# Substitutions in a nanobody designed against ribonuclease VapC

The starting design was a 125-residue nanobody, modelled with CDR1 and CDR3 lying against ribonuclease VapC from Micrococcales.

Target sequence: MDYPVILLDTNVLIAPPAVWPAGAVLGSSIISLAELQHGIRSSASEEIRRNRVHRLAVWRELMDWILFDEHAAESYGELAARVKRLRPQHARSKDIMIAAQAHSLGIPLMTRNARDFEWVEDVVEILEAGD

Starting nanobody: QVQLQESGGGLVQAGGSLRLSCAASGRISINMAIGWFRQAPGKEREFVATITLADGNTYYTDSVKGRFTISRDNAKNTVYLQMNSLKPDDTAVYYCAAGAGFKRGLSLASRYNYWGQGTQVTVSS

Predicted starting complex, target first:
């Protein structure tokens, strides 16, 4: 199903592509916000921390952070069961939660590593971010 | 997975009021927006108003600001459009629509993937 709205994986927020799909409205997950906040507090130096704080402030001006609601939780159960059956490499709970949000809303998920989501590509449209 | 049913349309004199209802059922995500579009004969479908469910914020096209109010009930499955000070130019089929509730671009019909069948509003002069 084709929507004008695209959900961004955390790695796209960290390393955004130079070119975005034309006409797309970009959104983000509250799970990605949590990951970015953790990254700020785990920074190896004050310089890295300041850069991450600045970048997040820019993203907060641009993005909505969708919530993990009951329907996302239902999707999570379905997708987590697929992970158990398909045994994909490095399927993390946070990746499953973000994919569940995209699944529950019927919107595509953009990521820098489509292999991280091979286990759901039949039920979630996966877009790979360019360079 | 979302079904939308409009009601409350009808014939009204200019200056009058109508209240449209949109009953939503199925998988209603808190991350959705539910809103109203209208289409007059021979025109493109036009954004009217929308409400984002996560925070209850409302958004209106300029021509209806101050006259129309979008709201939802506390049960969260019905969205209303209170239309006051109606003008003949408001005559249209009004459609309820639901889609992802990202605030940017909420006026774009392409953002809404669930639609009702529409209810006719006719404002006589």
């Amino acid at each position: 199903m084709d929507y004008p709205v695209i959900l961004l994986d955390t790695n796209v927020l960290i390393a955004p592509p130079a070119v975005w799909p034309a006409g797309a409205v970009l959104g983000s997950s509250i799970i990605s916000l949590a990951e970015l906040q953790h990254g700020i507090r785990s920074s190896a130096s004050e310089e890295i921390r300041r850069n991450r704080v600045h970048r997040l402030a820019v993203w907060r001006e641009l993005m909505d952070w969708i919530l993990f609601d009951e329907h996302a939780a239902e999707s999570y159960g379905e997708l987590a069961a697929r992970v158990k059956r398909l045994r994909p490499q490095h399927a993390r709970s946070k990746d499953i939660m973000i994919a569940a949000q995209a699944h529950s809303l019927g919107i595509p998920l953009m990521t820098r590593n489509a292999r991280d989501f091979e286990w759901v590509e039949d039920v979630v449209e996966i877009l790979e971010a360019g360079d | 997975q979302v079904q939308l049913q409009e009601s409350g349309g009808g014939l009204v004199q200019a200056g009058g009021s109508l209240r449209l209802s949109c009953a939503a059922s199925g998988r209603i995500s808190i991350n959705m927006a539910i809103g109203w579009f209208r289409q007059a004969p021979g025109k493109e479908r036009e954004f009217v108003a929308t409400i984002t469910l996560a925070d209850g914020n409302t958004y209106y096209t300029d021509s209806v600001k101050g006259r129309f109010t979008i709201s939802r009930d506390n049960a969260k499955n019905t969205v209303y459009l209170q239309m006051n000070s109606l003008k003949p130019d408001d005559t249209a089929v009004y459609y309820c629509a639901a889609g992802a509730g990202f605030k940017r671009g909420l006026s774009l019909a392409s953002r809404y993937n669930y639609w009702g069948q529409g209810t006719q509003v006719t404002v006589s002069s």

Numbering is sequential along each chain, with no antibody scheme. The nanobody's CDR1 ran along the target's Ile66–Asp69 loop and reached helical residues His71, Glu74 and Leu105. Its CDR3 covered a largely hydrophobic patch around the target's strand residues Val5, Val25, Leu26 and Gly27, extending to Leu62 and Asp64.

All structures and all effects on binding were computed, not measured. Each candidate was made from, and compared with, the best design so far, called the parent. Substituted residues always belong to the nanobody.

## S110E

Ser110, in CDR3, only grazed the target's Pro4. With glutamate there, the candidate was predicted to perform far below the parent. No reliable pose emerged, leaving no contacts to explain the loss.

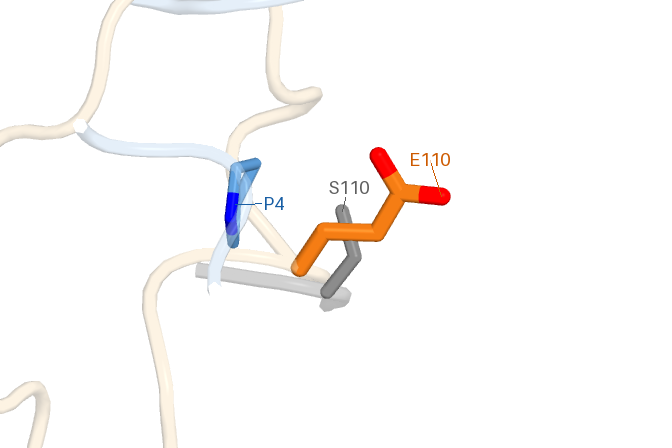
S110E near target Pro4, overlaid on the parent's pose, with the old side chain gray, the new one orange and target residues blue. Here and below, any dashes link polar atoms that lie close in one sampled model; the text counts only contacts that most of the models share.

## N31E

Asn31, in CDR1, lay against the target's Ile66, Leu67 and Leu105 and hydrogen-bonded to the Leu67 backbone. The computed effect of N31E was to reduce binding. The complex could not be modelled with confidence, but a carboxylate plausibly suits these greasy neighbors poorly, and it lacks asparagine's side-chain hydrogen-bond donor.

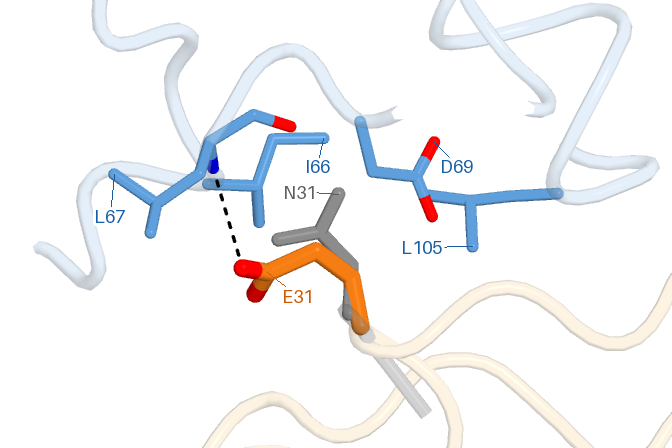
N31E with target Ile66, Leu67, Asp69 and Leu105.

## A100V

Ala100, in CDR3, rested on the target's Val5. A100V was predicted to favor binding, and this candidate became the parent. Valine kept Val5 and also reached the target's Leu105, although nanobody Asn31 lost its contact with that leucine. The added methyl groups probably filled hydrophobic space that alanine had left open.

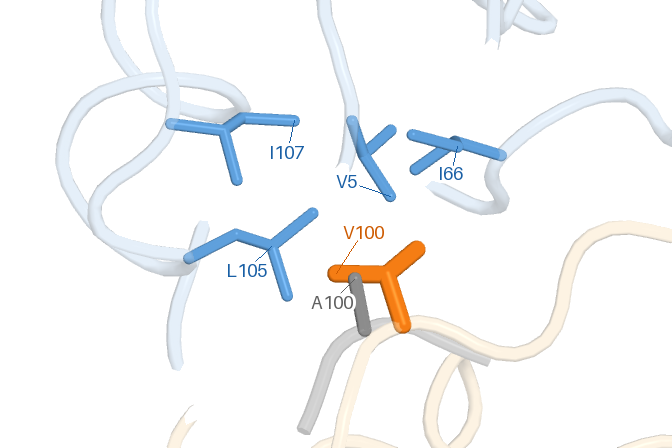
A100V with target Val5, Ile66, Leu105 and Ile107.

## I30F

Ile30, in CDR1, sat against the target's Leu67 and Asp69, with a backbone hydrogen bond to Asp69. The I30F candidate's affinity was estimated to be far lower than the parent's. Phenylalanine touched both residues, but the hydrogen bond was gone, suggesting that the ring pushed the main chain out of position.

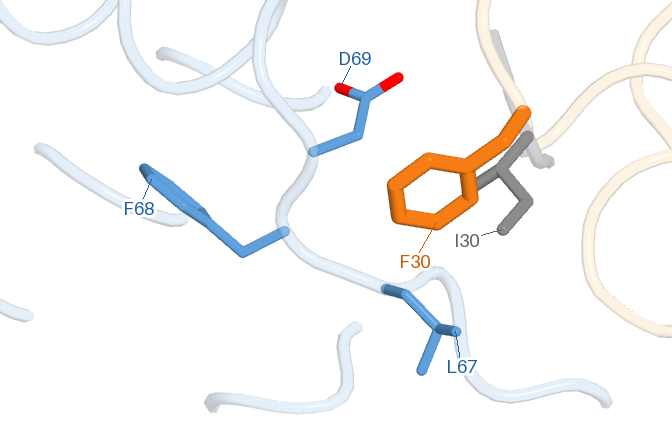
I30F with target Leu67, Phe68 and Asp69.

## S110V

Valine replaced Ser110, which had brushed the target's Pro4. Predicted binding dropped. Val110 found no lasting partner, while nanobody Val100 lost the target's Val5 and nanobody Arg111 lost Val25. The effect seems to have been indirect, through the seating of CDR3.

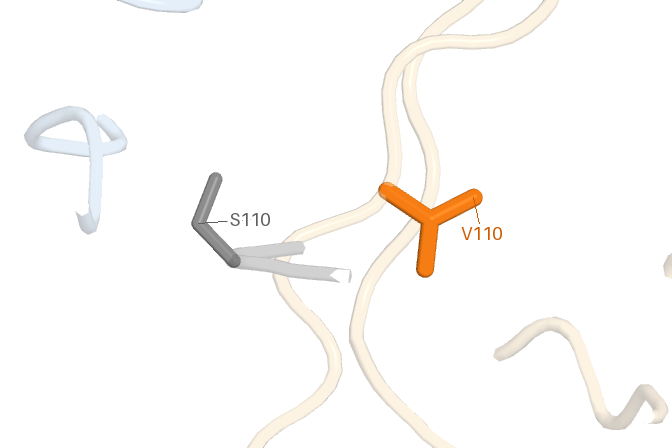
S110V, with the parent overlaid on the candidate's pose and no target residue near enough to draw.

## L108I/R111V

In CDR3, Leu108 had no persistent target contact, and Arg111 lay across the target's Val5 and Val25. In the calculations the pair looked like a large upgrade, and it was carried forward. Ile108 just reached Val25, and Val111 kept both of arginine's partners. A compact nonpolar side chain may cover those valines without the cost of shielding a charge from water, but neither substitution was tested alone, so the credit belongs to the pair.

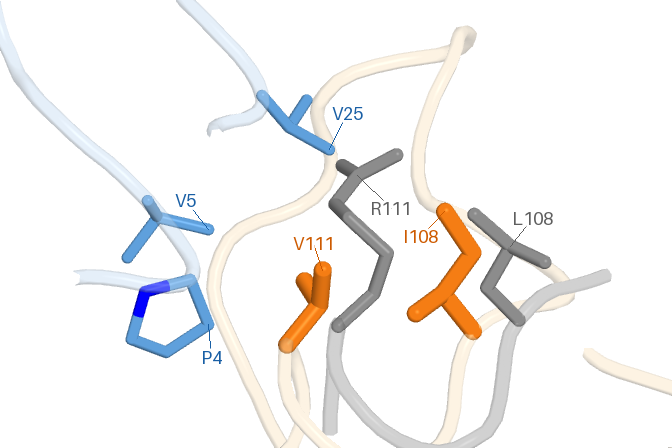
L108I/R111V with target Pro4, Val5 and Val25.

## S29K

Ser29, in CDR1, hydrogen-bonded to the target's Asp69. Given lysine instead, the candidate fell far short of the parent in the predictions, and its pose was uncertain. Lysine near aspartate may sound attractive, but its long chain probably could not reproduce serine's short-range hydrogen bond.

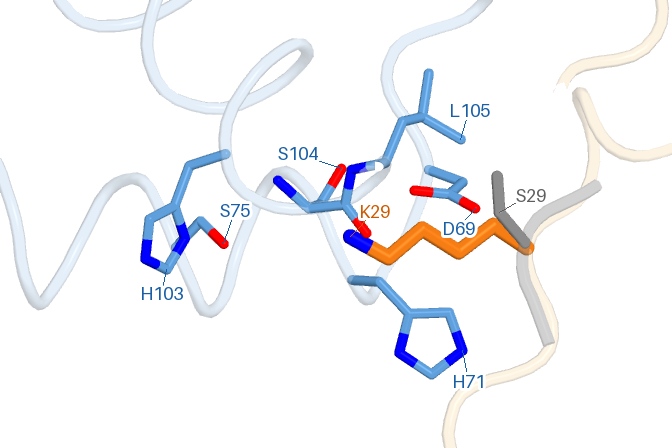
S29K, overlaid on the parent's pose, with target Asp69, His71, Ser75 and Leu105 among the residues drawn.

## G101K

Gly101, in CDR3, made slight contact with the target's Asp64. G101K sharply reduced modelled binding. Lysine lay against Asp64 and nanobody Lys103 gained a hydrogen bond to the target's Arg60 backbone, but nanobody Phe102 lost its own contact with Asp64. The loop may need glycine's flexibility, or simply its lack of bulk, to seat that ring.

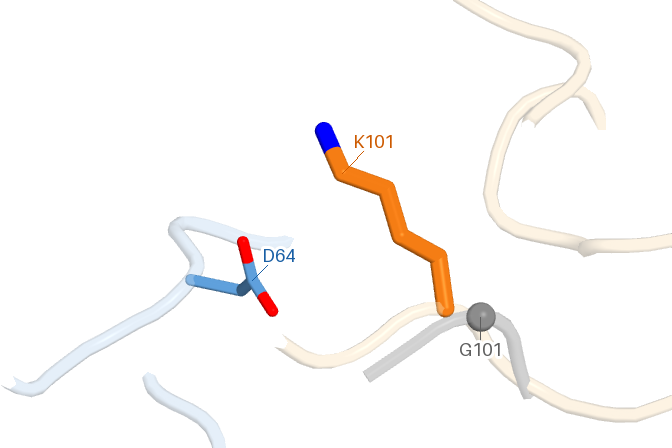
G101K with target Asp64.

## V100A/G105D

In CDR3, Val100 rested on the target's Val5 and Gly105 skimmed Val25. Together, V100A and G105D were predicted to be strongly unfavorable. Ala100 hardly reached Val5, and Asp105 had no stable partner. Nanobody Phe102 also lost Val25 and Leu26, and Val111 lost Val5, so the hydrophobic contact loosened broadly. Alanine had already proved the weaker predicted choice at 100, though the aspartate's share could not be separated.

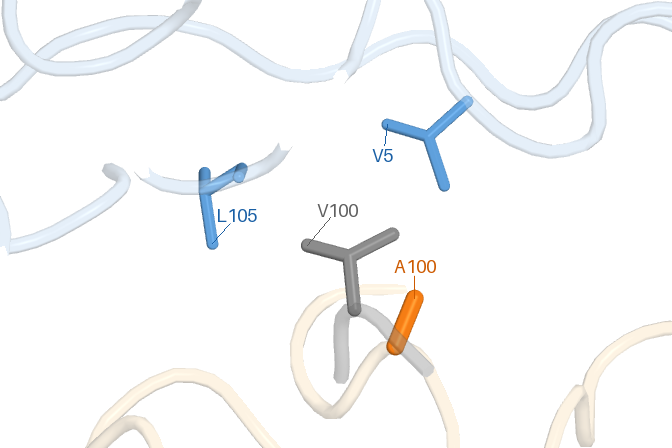
The V100A substitution with target Val5 and Leu105.

## N113Q

Asn113, late in CDR3, only just met the target's Leu105. The N113Q candidate's affinity was estimated to be higher, making it the new parent. Glutamine hydrogen-bonded to the backbone of the target's Leu105 and Gly106, and nanobody Val100 gained contact with Ile107. One extra methylene apparently brought the amide within reach of the main chain at this helix end.

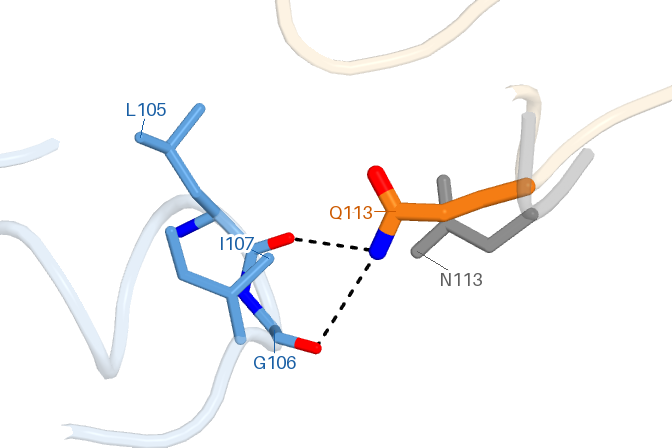
N113Q with target Leu105, Gly106 and Ile107.

## F102S

Phe102, in CDR3, nestled among the target's Val5, Val25, Leu26, Gly27, Asp64 and Ile66. With serine in its place, computed binding fell. Ser102 hydrogen-bonded to the Leu26 backbone, nanobody Val100 reached Ile66, and nanobody Ser110 touched the target's Asp2 and bonded to the Tyr3 backbone. These additions evidently did not repay the loss of the ring's broad nonpolar contact.

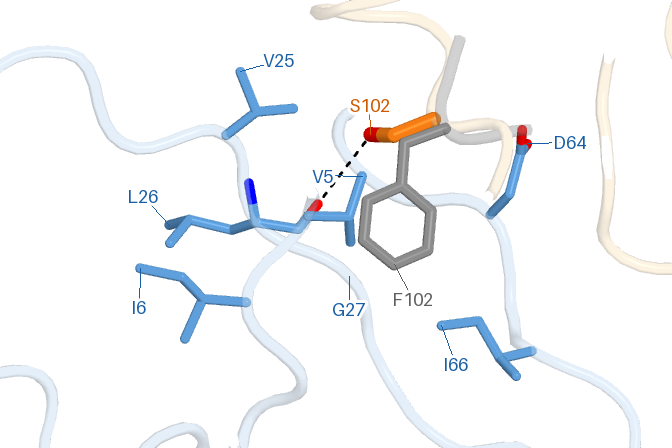
F102S with target Val5, Ile6, Val25, Leu26, Gly27, Asp64 and Ile66.

## S29V/I30F

In CDR1, Ser29 and the Ile30 backbone both hydrogen-bonded to the target's Asp69, and Ile30 also leaned on Leu67. S29V/I30F looked like a severe downgrade computationally. The pose shifted, leaving Val29 against His71, Phe30 against Leu67 and neither bonded to Asp69. Nanobody Ile28 lost its hydrogen bond to His71, and Asn31 lost both Ile66 and its bond to Leu67, while Gln113 gained packing with Leu105. CDR1 seemed to have slipped out of register. I30F had been very costly alone, so valine's contribution remained unclear.

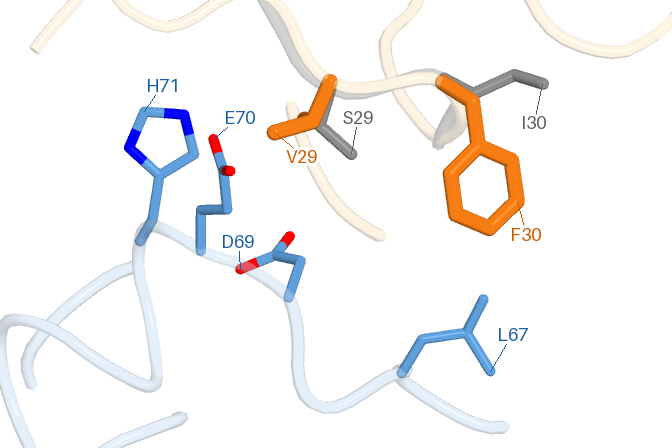
S29V/I30F with target Leu67, Asp69, Glu70 and His71, the parent overlaid on the candidate's pose.

## R27T

Arg27, in CDR1, lay against the target's His71 and formed a salt bridge with Glu74. The R27T candidate was predicted to perform about like the parent, which was retained. Threonine kept the His71 contact without the salt bridge. That ion pair probably contributed little, as is common where water competes for both charges.

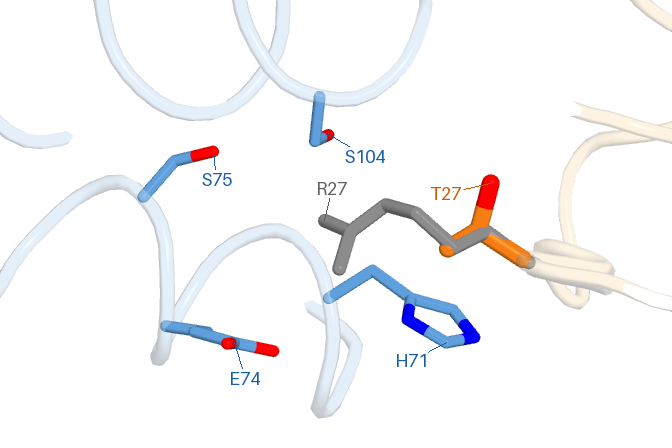
R27T with target His71, Glu74, Ser75 and Ser104.

## F102W

Tryptophan replaced Phe102, whose ring spanned the target's Val5, Val25, Leu26, Gly27, Asp64 and Ile66. Modelled binding was greatly reduced. Trp102 retained only Asp64 and Ile66, losing the strand residues. The indole was probably too large to settle where the phenyl ring had, and it cost more than shrinking to serine.

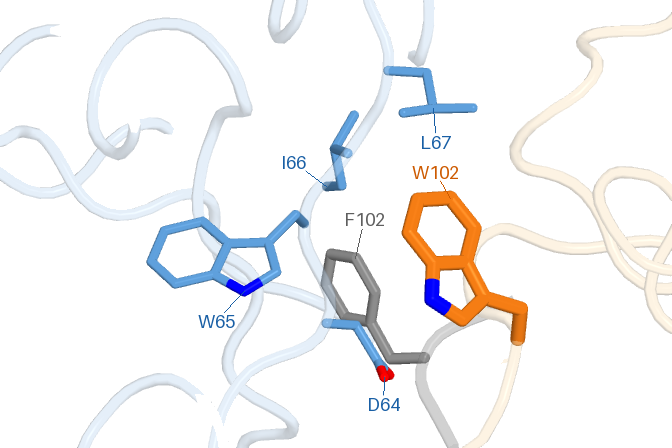
F102W with target Asp64, Trp65, Ile66 and Leu67, the parent overlaid on the candidate's pose.

## R27P/G101F

Arg27 in CDR1 engaged the target's His71 and Glu74, while Gly101 in CDR3 brushed Asp64. R27P/G101F was computed to be unfavorable for binding. Pro27 and Phe101 only grazed His71 and Asp64, respectively, and nanobody Val100 lost Ile107. Since threonine had dispensed with the salt bridge, likelier causes were the weaker His71 contact, proline's rigidity or the loss of glycine, which this candidate could not distinguish.

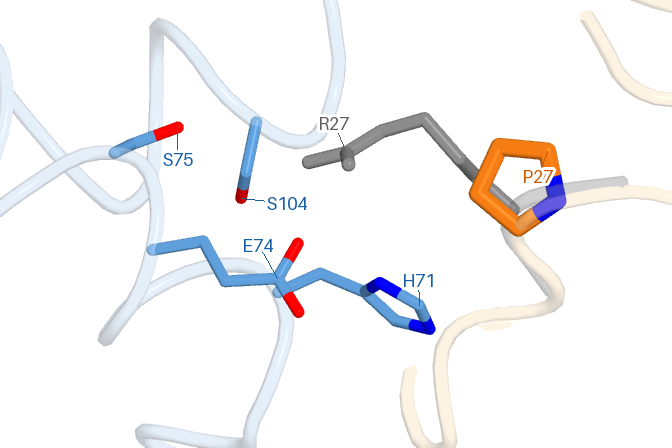
The R27P substitution with target His71, Glu74, Ser75 and Ser104.

## N31Y/V111Y

Asn31 in CDR1 touched the target's Ile66, Leu67 and Leu105 and bonded to the Leu67 backbone, while Val111 in CDR3 covered Val5 and Val25. With tyrosine at both positions, estimated affinity was far below the parent's. No dependable pose was obtained. Either ring might have crowded its site, but there were no contacts to show it.

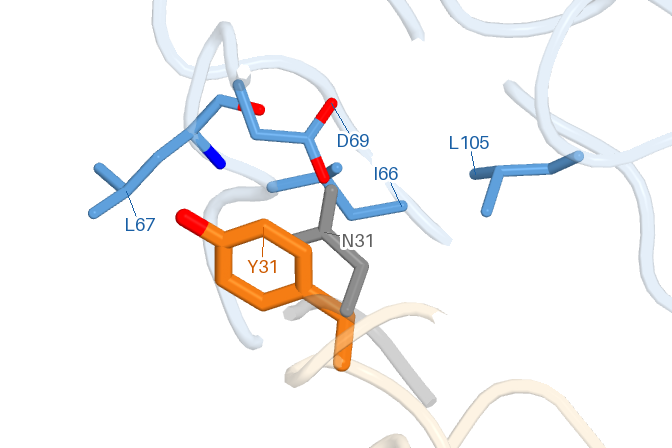
The N31Y substitution with target Ile66, Leu67, Asp69 and Leu105.

## S110L

Leucine replaced Ser110, at the fringe of the interface by the target's Pro4. Predicted binding dropped steeply. Leu110 made no consistent target contact, yet CDR3 rearranged: its Arg104 bonded to the target's Ala24 backbone and Val111 reached Tyr3, while Val100 lost Ile107 and Phe102 lost Asp64. Glutamate, valine and leucine had all fared worse than serine, suggesting that a small polar residue here helps preserve the loop's shape.

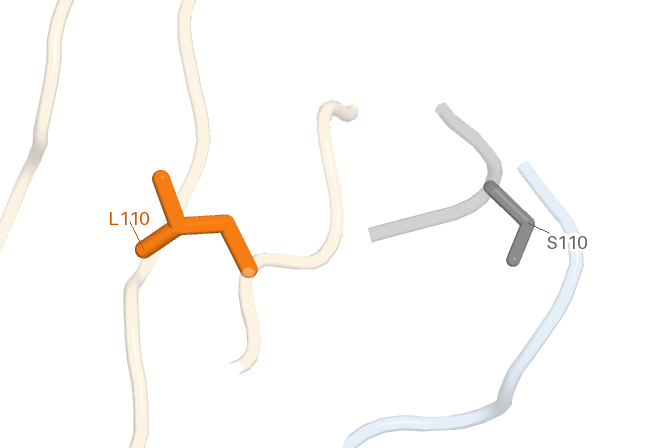
S110L, with the parent overlaid on the candidate's pose and no target residue near enough to draw.

## The final design and what the target favors

The best design carried A100V/L108I/R111V/N113Q. It was predicted to bind far better than the starting nanobody, with a confidently modelled interface.

Final nanobody: QVQLQESGGGLVQAGGSLRLSCAASGRISINMAIGWFRQAPGKEREFVATITLADGNTYYTDSVKGRFTISRDNAKNTVYLQMNSLKPDDTAVYYCAAGVGFKRGLSIASVYQYWGQGTQVTVSS

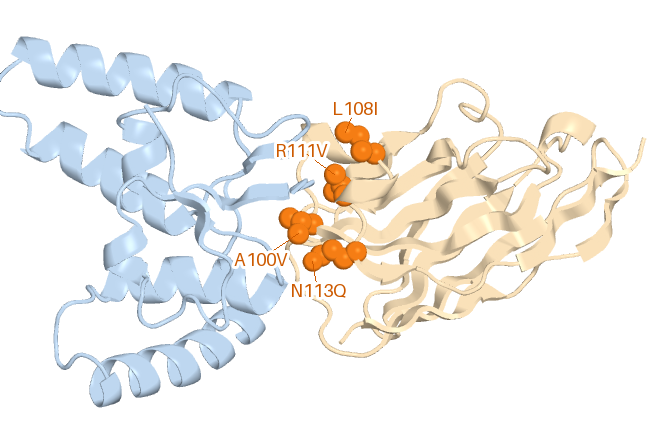
The final complex, with the target pale blue, the nanobody pale orange and the side chains changed from the start as orange spheres.

The predictions favored closely fitted hydrophobic side chains in CDR3. Phenylalanine at 102 suited the target's patch around Val5, Val25, Leu26, Gly27 and Ile66 better than a smaller or larger residue. Valine at 100 ended up against the target's Leu105 and Ile107, and Val111, introduced together with Ile108, covered Val5 and Val25. Glutamine at 113 supplied an amide long enough to reach the target's Leu105–Gly106 backbone.

In CDR1, the predictions favored preserving the hydrogen bonds from Ser29 and the Ile30 backbone to the target's Asp69, and from Asn31 to the Leu67 backbone. Position 27 accepted threonine, so its salt bridge appeared dispensable.

They argued against extra bulk or charge at nanobody positions 29 to 31, and against enlarging Gly101 or Ser110. Those last two hardly touched the target, yet replacing them could unseat the neighbors that carried the interface.